Q: An exposed loop tryptophan stands out at this site on the target, the Pseudomonas transcription elongation factor GreA.

The target sequence is: MTTDTQVLIIPVIVQPAEGATEQNKVKVSGTAKAGAVVTIAKAGDHNHWFLKVVAAAADGRWAGTFGEDLPQGVHKIQAQQMLNGVVSPWSSVRTFKVD

The starting minibinder, 94 residues long, is: QNQSSSALSAQIIKNGVSLLKDIVQNGLKNGKSEEYVKDNVETSLEAAKEALGSEEDFENLLKSIGFDYSKYEDEEDVEKLVDDIVEKFKKEAQ

The two are predicted to dock like this:
């Protein structure tokens, strides 16, 4: 029995894998707490979000596709989750390339 | 503690509604195109439906923002649902 406070872990980005090459439109996926809202945003400029989704109740999986093409080249993203008004820290930077 | 599939469903409904509003209003305010916003709304609706795991709960989500899901039965109707949700939250921002 733990004294659980509202500790909200950092969500995990699974796709794109670190250093992967992607095509437009970029597909992303990962895990978070079930029912949490996940925001995927530009590293270093979090008002520049690419996608906002809810993680699945069954297993905390989330997935989506960015709404517009990204320029060819290297891109860096981070993810954060929010549950019951509590926000997690932003994840480590995920780096990938768009061809 | 709580085995809270109905509490989790209620939470997902509340968060999903807030999320749809945020996608539309924040997205347009920050210069995203309507097409971008519609694509994210569609993705978020699909994710919310999967997250809820029940058609009834998804219907309740849509009903809470004024949409009767039973009137959206095919692919063309789903695109219209997305369009209608985007228009609703655009108008609320005015």
């Amino acid at each position: 029995m733990t004294t659980d406070t509202q500790v909200l872990i950092i969500p995990v980005i699974v796709q794109p894998a670190e250093g992967a090459t992607e095509q437009n439109k970029v597909k992303v996926s990962g895990t978070a707490k079930a029912g949490a809202v996940v925001t995927i945003a530009k590293a270093g400029d979090h008002n520049h979000w690419f996608l906002k989704v809810v993680a699945a109740a069954a297993d905390g999986r989330w997935a989506g596709t960015f709404g517009e093409d990204l320029p060819q080249g290297v891109h860096k993203i981070q993810a954060q989750q929010m549950l019951n008004g509590v926000v997690s820290p932003w994840s480590s930077v995920r780096t990938f390339k768009v061809d | 503690q709580n085995q809270s599939s109905s509490a989790l469903s209620a939470q997902i409904i509340k968060n999903g509604v807030s999320l749809l509003k945020d996608i539309v209003q924040n997205g347009l305010k920050n210069g995203k195109s309507e097409e971008y916003v519609k694509d994210n709304v569609e993705t978020s609706l699909e994710a919310a439906k999967e997250a809820l795991g029940s058609e009834e709960d998804f219907e309740n989500l849509l009903k809470s923002i004024g949409f009767d899901y039973s009137k959206y039965e095919d692919e063309e109707d789903v695109e219209k649902l997305v369009d209608d949700i985007v228009e609703k939250f655009k108008k609320e921002a005015q």

How do they meet?

A: Binder helices 1 and 2 lie across the target's strands and loops, including that tryptophan, W49. All structures and effects here come from comparing computed predictions, not from measurement. Each step edits the incumbent, the best design so far.

Q: Does D22K/D39H leave the target bound more firmly than the starting design does?

A: No, less firmly, by prediction. D22 in helix 1 forms a salt bridge with target K52, and D39 in helix 2 grazes target G67. The variant has no reliable placement. A lysine facing K52 may be repelled, but neither edit is isolated.

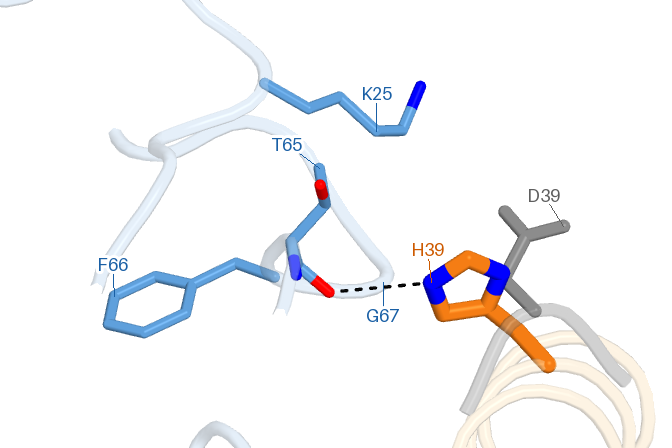
D39H near target K25, T65, F66 and G67, with the old side chain gray, the new one orange and target residues blue. Only one of the repeated predictions is pictured each time, with dashes for its possible hydrogen bonds; only those that persist from model to model count as bonds in the text.

Q: Does Q11S retain, exceed or fall short of the incumbent's binding?

A: It retains the predicted binding. Q11 in helix 1 rests against target L83 and hydrogen-bonds to target N84. Serine scarcely reaches either, so these contacts seem dispensable. A tie leaves the incumbent in place.

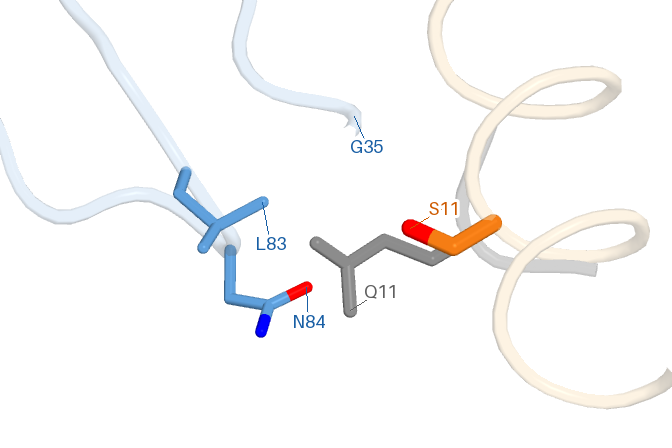
Q11S beside target G35, L83 and N84.

Q: Weaker or stronger: the binder with A51S?

A: Neither, as modelled. A51 in helix 2 touches target V54 and shares a backbone hydrogen bond with target A57. Serine bonds to the target backbone at A55 and A57 and touches A56, apparently an even trade.

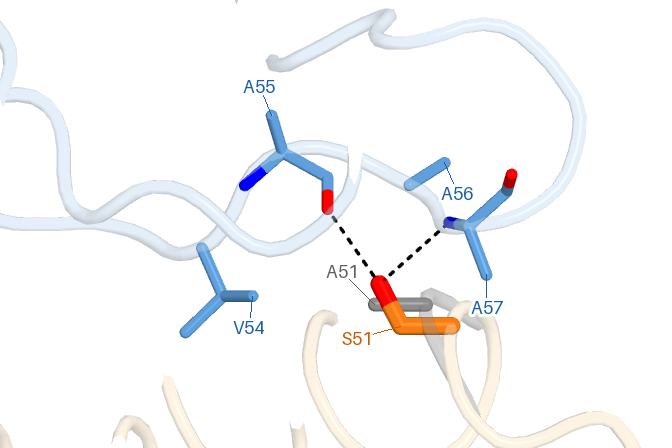
A51S beside target V54, A55, A56 and A57.

Q: Is K32W expected to increase affinity?

A: No, a decrease is expected. K32, in a binder loop, lies against target W49. The variant cannot be placed with confidence; perhaps a rigid ring fits poorly where a flexible lysine can settle.

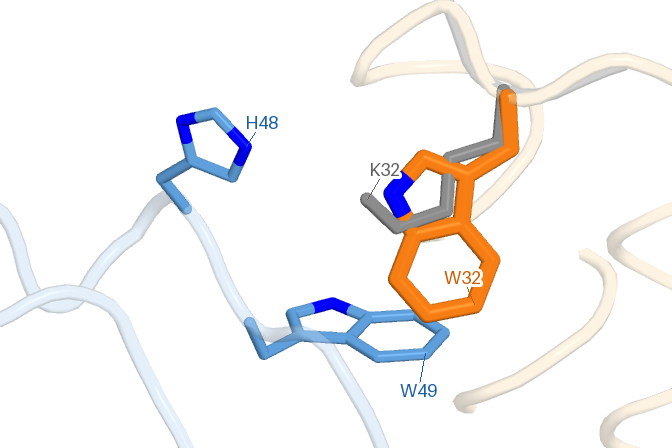
K32W, laid onto the earlier design's pose, near target H48 and W49.

Q: Does binding survive G16Y/G27N intact?

A: No, predicted binding weakens. These helix 1 glycines lightly touch target V54 and W49, respectively. The variant's position is uncertain, but either added side chain could crowd the helix away from the target.

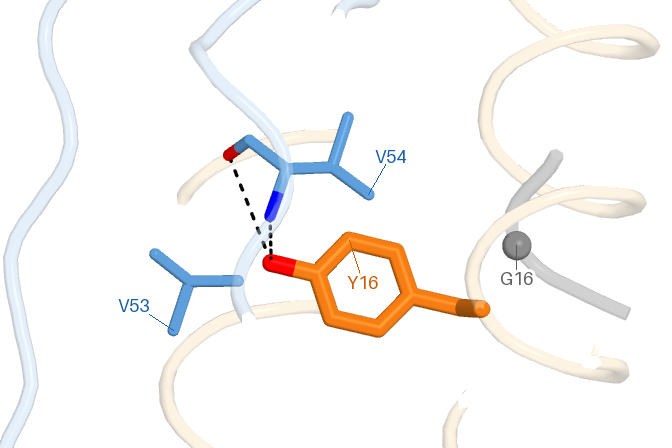
G16Y beside target V53 and V54.

Q: I'm curious whether D22Y/A51F holds the target more firmly.

A: Less firmly, the prediction says, with no dependable pose. Tyrosine removes the charge that pairs with target K52, while phenylalanine adds bulk where the binder's backbone meets target A57. Either could be responsible.

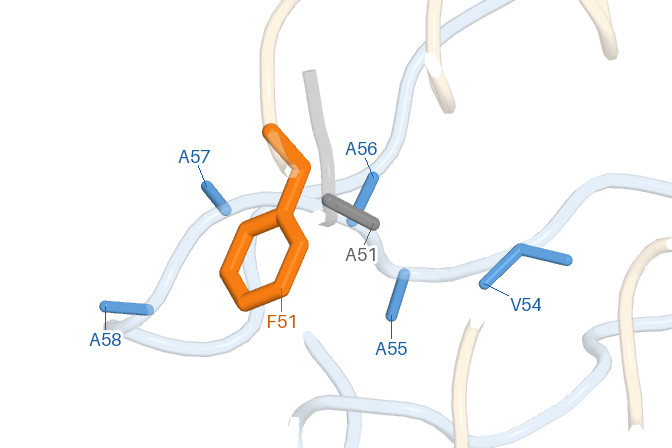
A51F beside target residues V54 through A58.

Q: Does N40W match, exceed or fall short of the incumbent?

A: Its computed binding falls short. N40 in helix 2 sits against target W49. No clear arrangement emerges with tryptophan, which suggests too little room for a large ring.

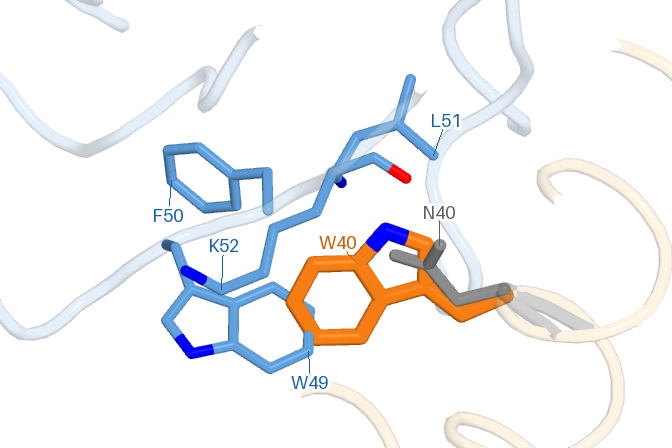
N40W, laid onto the earlier design's pose, near target W49, F50, L51 and K52.

Q: Weaker or stronger with S44G/A51L?

A: Weaker, by prediction, and the new contacts are unresolved. S44 in helix 2 skims target K52 and V53. Glycine may loosen that helix, or leucine may disturb the backbone bond to target A57.

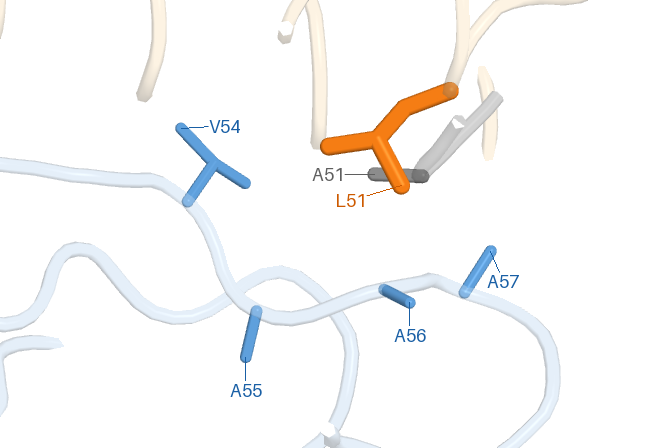
A51L beside target V54, A55, A56 and A57.

Q: Is Y36D expected to raise affinity?

A: Yes, a large increase is expected, and this becomes the incumbent. Y36 in helix 2 lies against target E68. Aspartate stays there, bringing like charges together, so its own contacts don't explain the gain. However, binder K32 gains a salt bridge to E68, possibly because removing the ring gives it access.

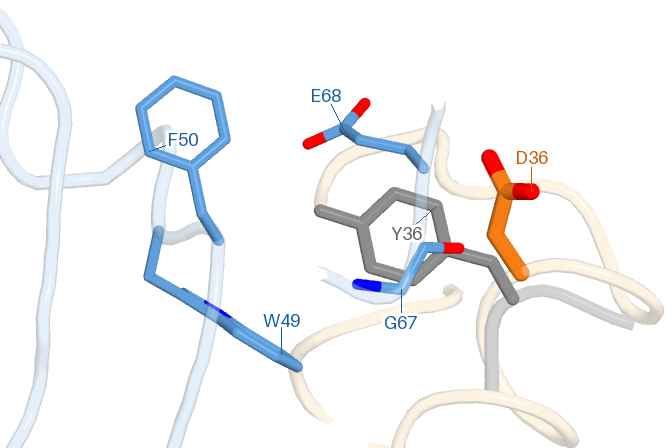
Y36D near target W49, F50, G67 and E68.

Q: Does binding survive N30L/S44A?

A: Yes, predicted binding improves, and both edits carry forward. In helix 1, leucine rests against target N47, which asparagine only brushes. A44, like serine, skims target K52 and V53, though alanine generally favors a helix. Binder N40 also gains a hydrogen bond to the backbone of target F50. Neither edit can be credited alone.

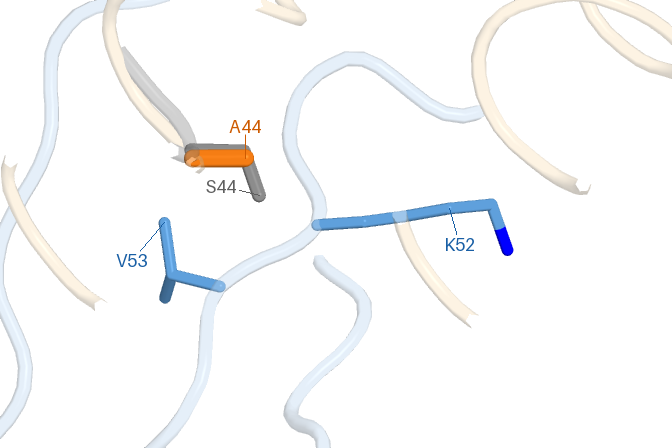
S44A beside target K52 and V53.

Q: Would N40Y/A47W leave the target more firmly bound?

A: No, far less firmly, as modelled. In the incumbent's helix 2, N40 contacts target W49 and F50, and A47 nestles against target V53. The variant finds no convincing fit. Tyrosine removes the hydrogen-bonding amide, and either ring may overfill this face.

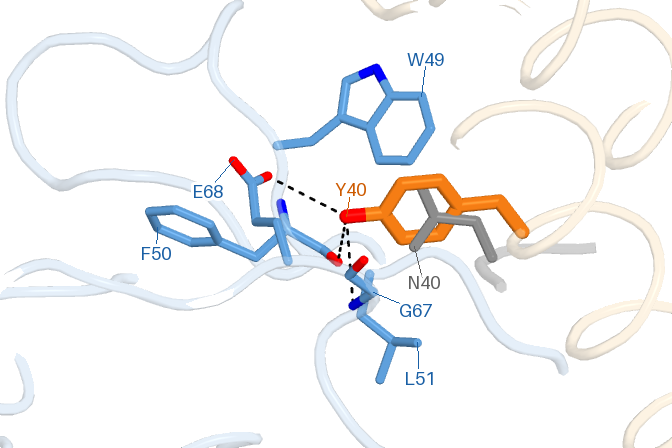
N40Y near target W49, F50, L51, G67 and E68.

Q: Does L30V/D36S retain, exceed or fall short of the incumbent's binding?

A: It retains it in the prediction, so the incumbent stays. Valine only grazes target N47 and W49. Serine removes the like-charge pairing with target E68 and bonds to the backbone of target G67, while binder N40 loses its bond to target F50. Gains and losses may cancel.

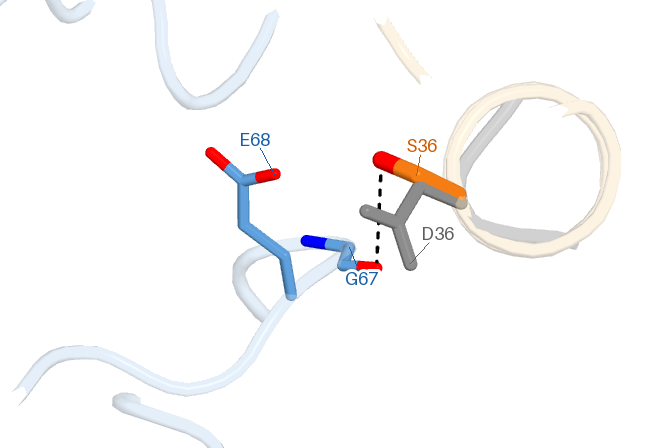
D36S beside target G67 and E68.

Q: Weaker or stronger: L19K/A51V?

A: Far weaker, by prediction, with no trustworthy placement. L19 in helix 1 lies against target V37, K52 and V53, so lysine would bring a positive charge beside two valines and another lysine. Branched V51 might also obstruct the backbone bond to target A57.

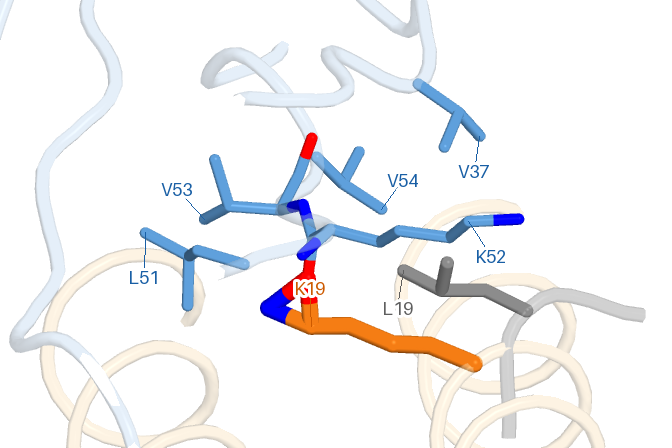
L19K near target V37, L51, K52, V53 and V54.

Q: Is N26Q expected to increase affinity?

A: No change is expected, and the edit is not kept. N26 in helix 1 hydrogen-bonds to target W49, whereas the longer glutamine only brushes W49 and K52. Binder D22 also loses its salt bridge to target K52, suggesting that neither bond is essential.

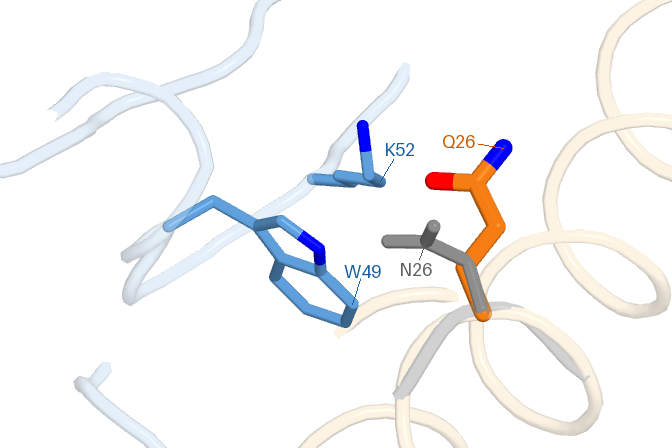
N26Q beside target W49 and K52.

Q: Does binding come through D22A/I23R intact?

A: No, predicted binding weakens sharply. I23 in helix 1 sits against target W49 and K52, beside binder D22's salt bridge. The variant's pose is unresolved, but removing an acid and adding arginine plausibly repels K52 and spoils a nonpolar contact.

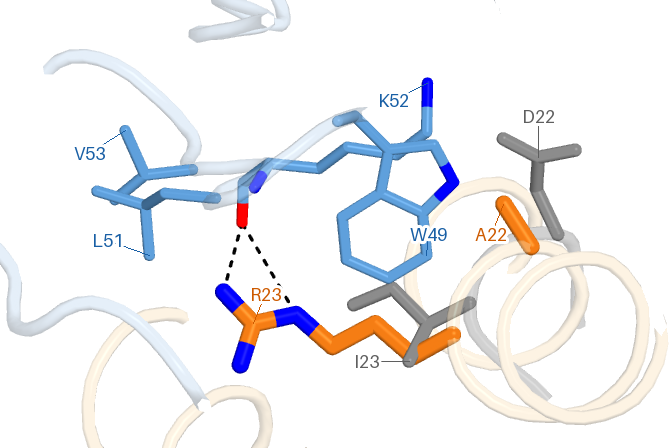
D22A/I23R near target W49, L51, K52 and V53.

Q: I'm curious whether L19A/D39N binds the target more firmly.

A: Yes, more firmly in the prediction, and both edits join the incumbent. A19 keeps only leucine's contact with target V37. D39, which by now has a salt bridge to target K25, gives way to an amide that hydrogen-bonds to the backbone of target G67. Less bulk at 19 or the new bond may seat the helices better; their shares are unknown.

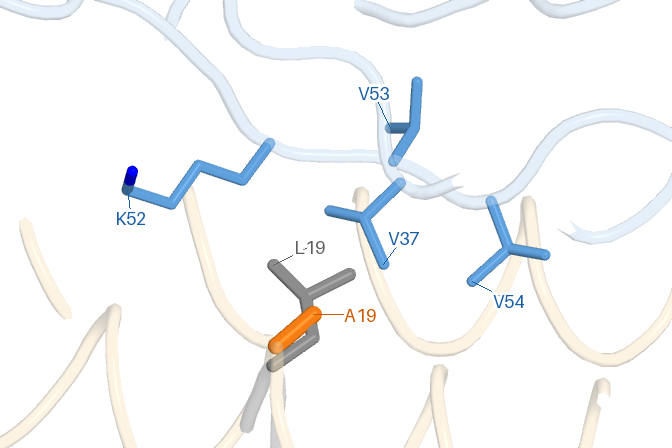
L19A near target V37, K52, V53 and V54.

Q: Does G27V/T43F match, exceed or fall short of the incumbent?

A: Its computed binding falls far short. G27 grazes target W49, while valine makes no consistent contact. T43 in helix 2 touches target L51 and G64 and bonds to the backbone of target T65. Phenylalanine cannot make that side-chain bond and instead lies along target T65, F66 and G67. That may be the cost, though valine could contribute.

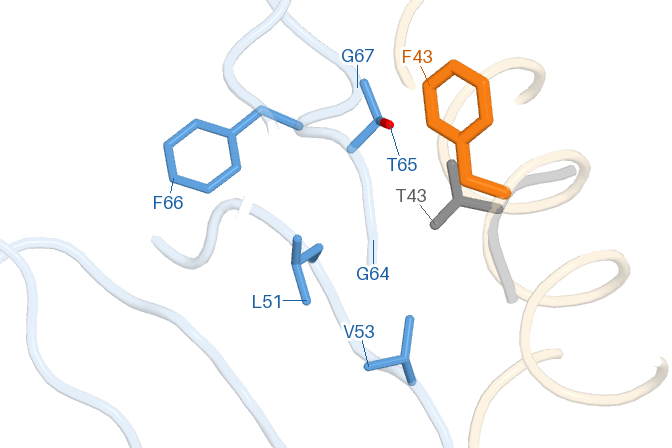
T43F near target L51, V53, G64, T65, F66 and G67.

Q: Which design is best overall?

A: The one carrying L19A/N30L/Y36D/D39N/S44A, which has a confidently modelled interface and is predicted to bind far better than the start.

Its sequence is: QNQSSSALSAQIIKNGVSALKDIVQNGLKLGKSEEDVKNNVETALEAAKEALGSEEDFENLLKSIGFDYSKYEDEEDVEKLVDDIVEKFKKEAQ

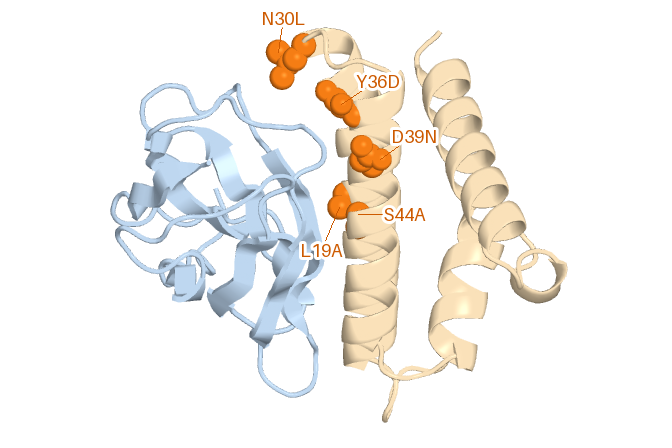
The final complex, target pale blue and binder pale orange, with side chains that differ from the start as orange spheres.

Q: What does this target want from a binder?

A: The predictions favor compact side chains along the target's strands and hydrogen bonds to its backbone. On helix 1, nonpolar L8, I12 and A19 cover target A57, V54 and V37, and N15 bonds to target G35, though positions 8, 12 and 15 are untested. Nonpolar I23 and acidic D22 meet target K52, while flexible K32 reaches target W49 and E68.

On helix 2, they favor aspartate over tyrosine at 36, the only isolated gain, with serine apparently tolerated too. Small polar N39, N40 and T43 bond to the target backbone, and alanine suits 44, 47 and 51. They disfavor tryptophan at binder positions 32 and 40. With less certainty, because those edits come in pairs, they also disfavor positive charge at 19, 22 or 23 and added bulk at 16, 27, 43, 47 or 51.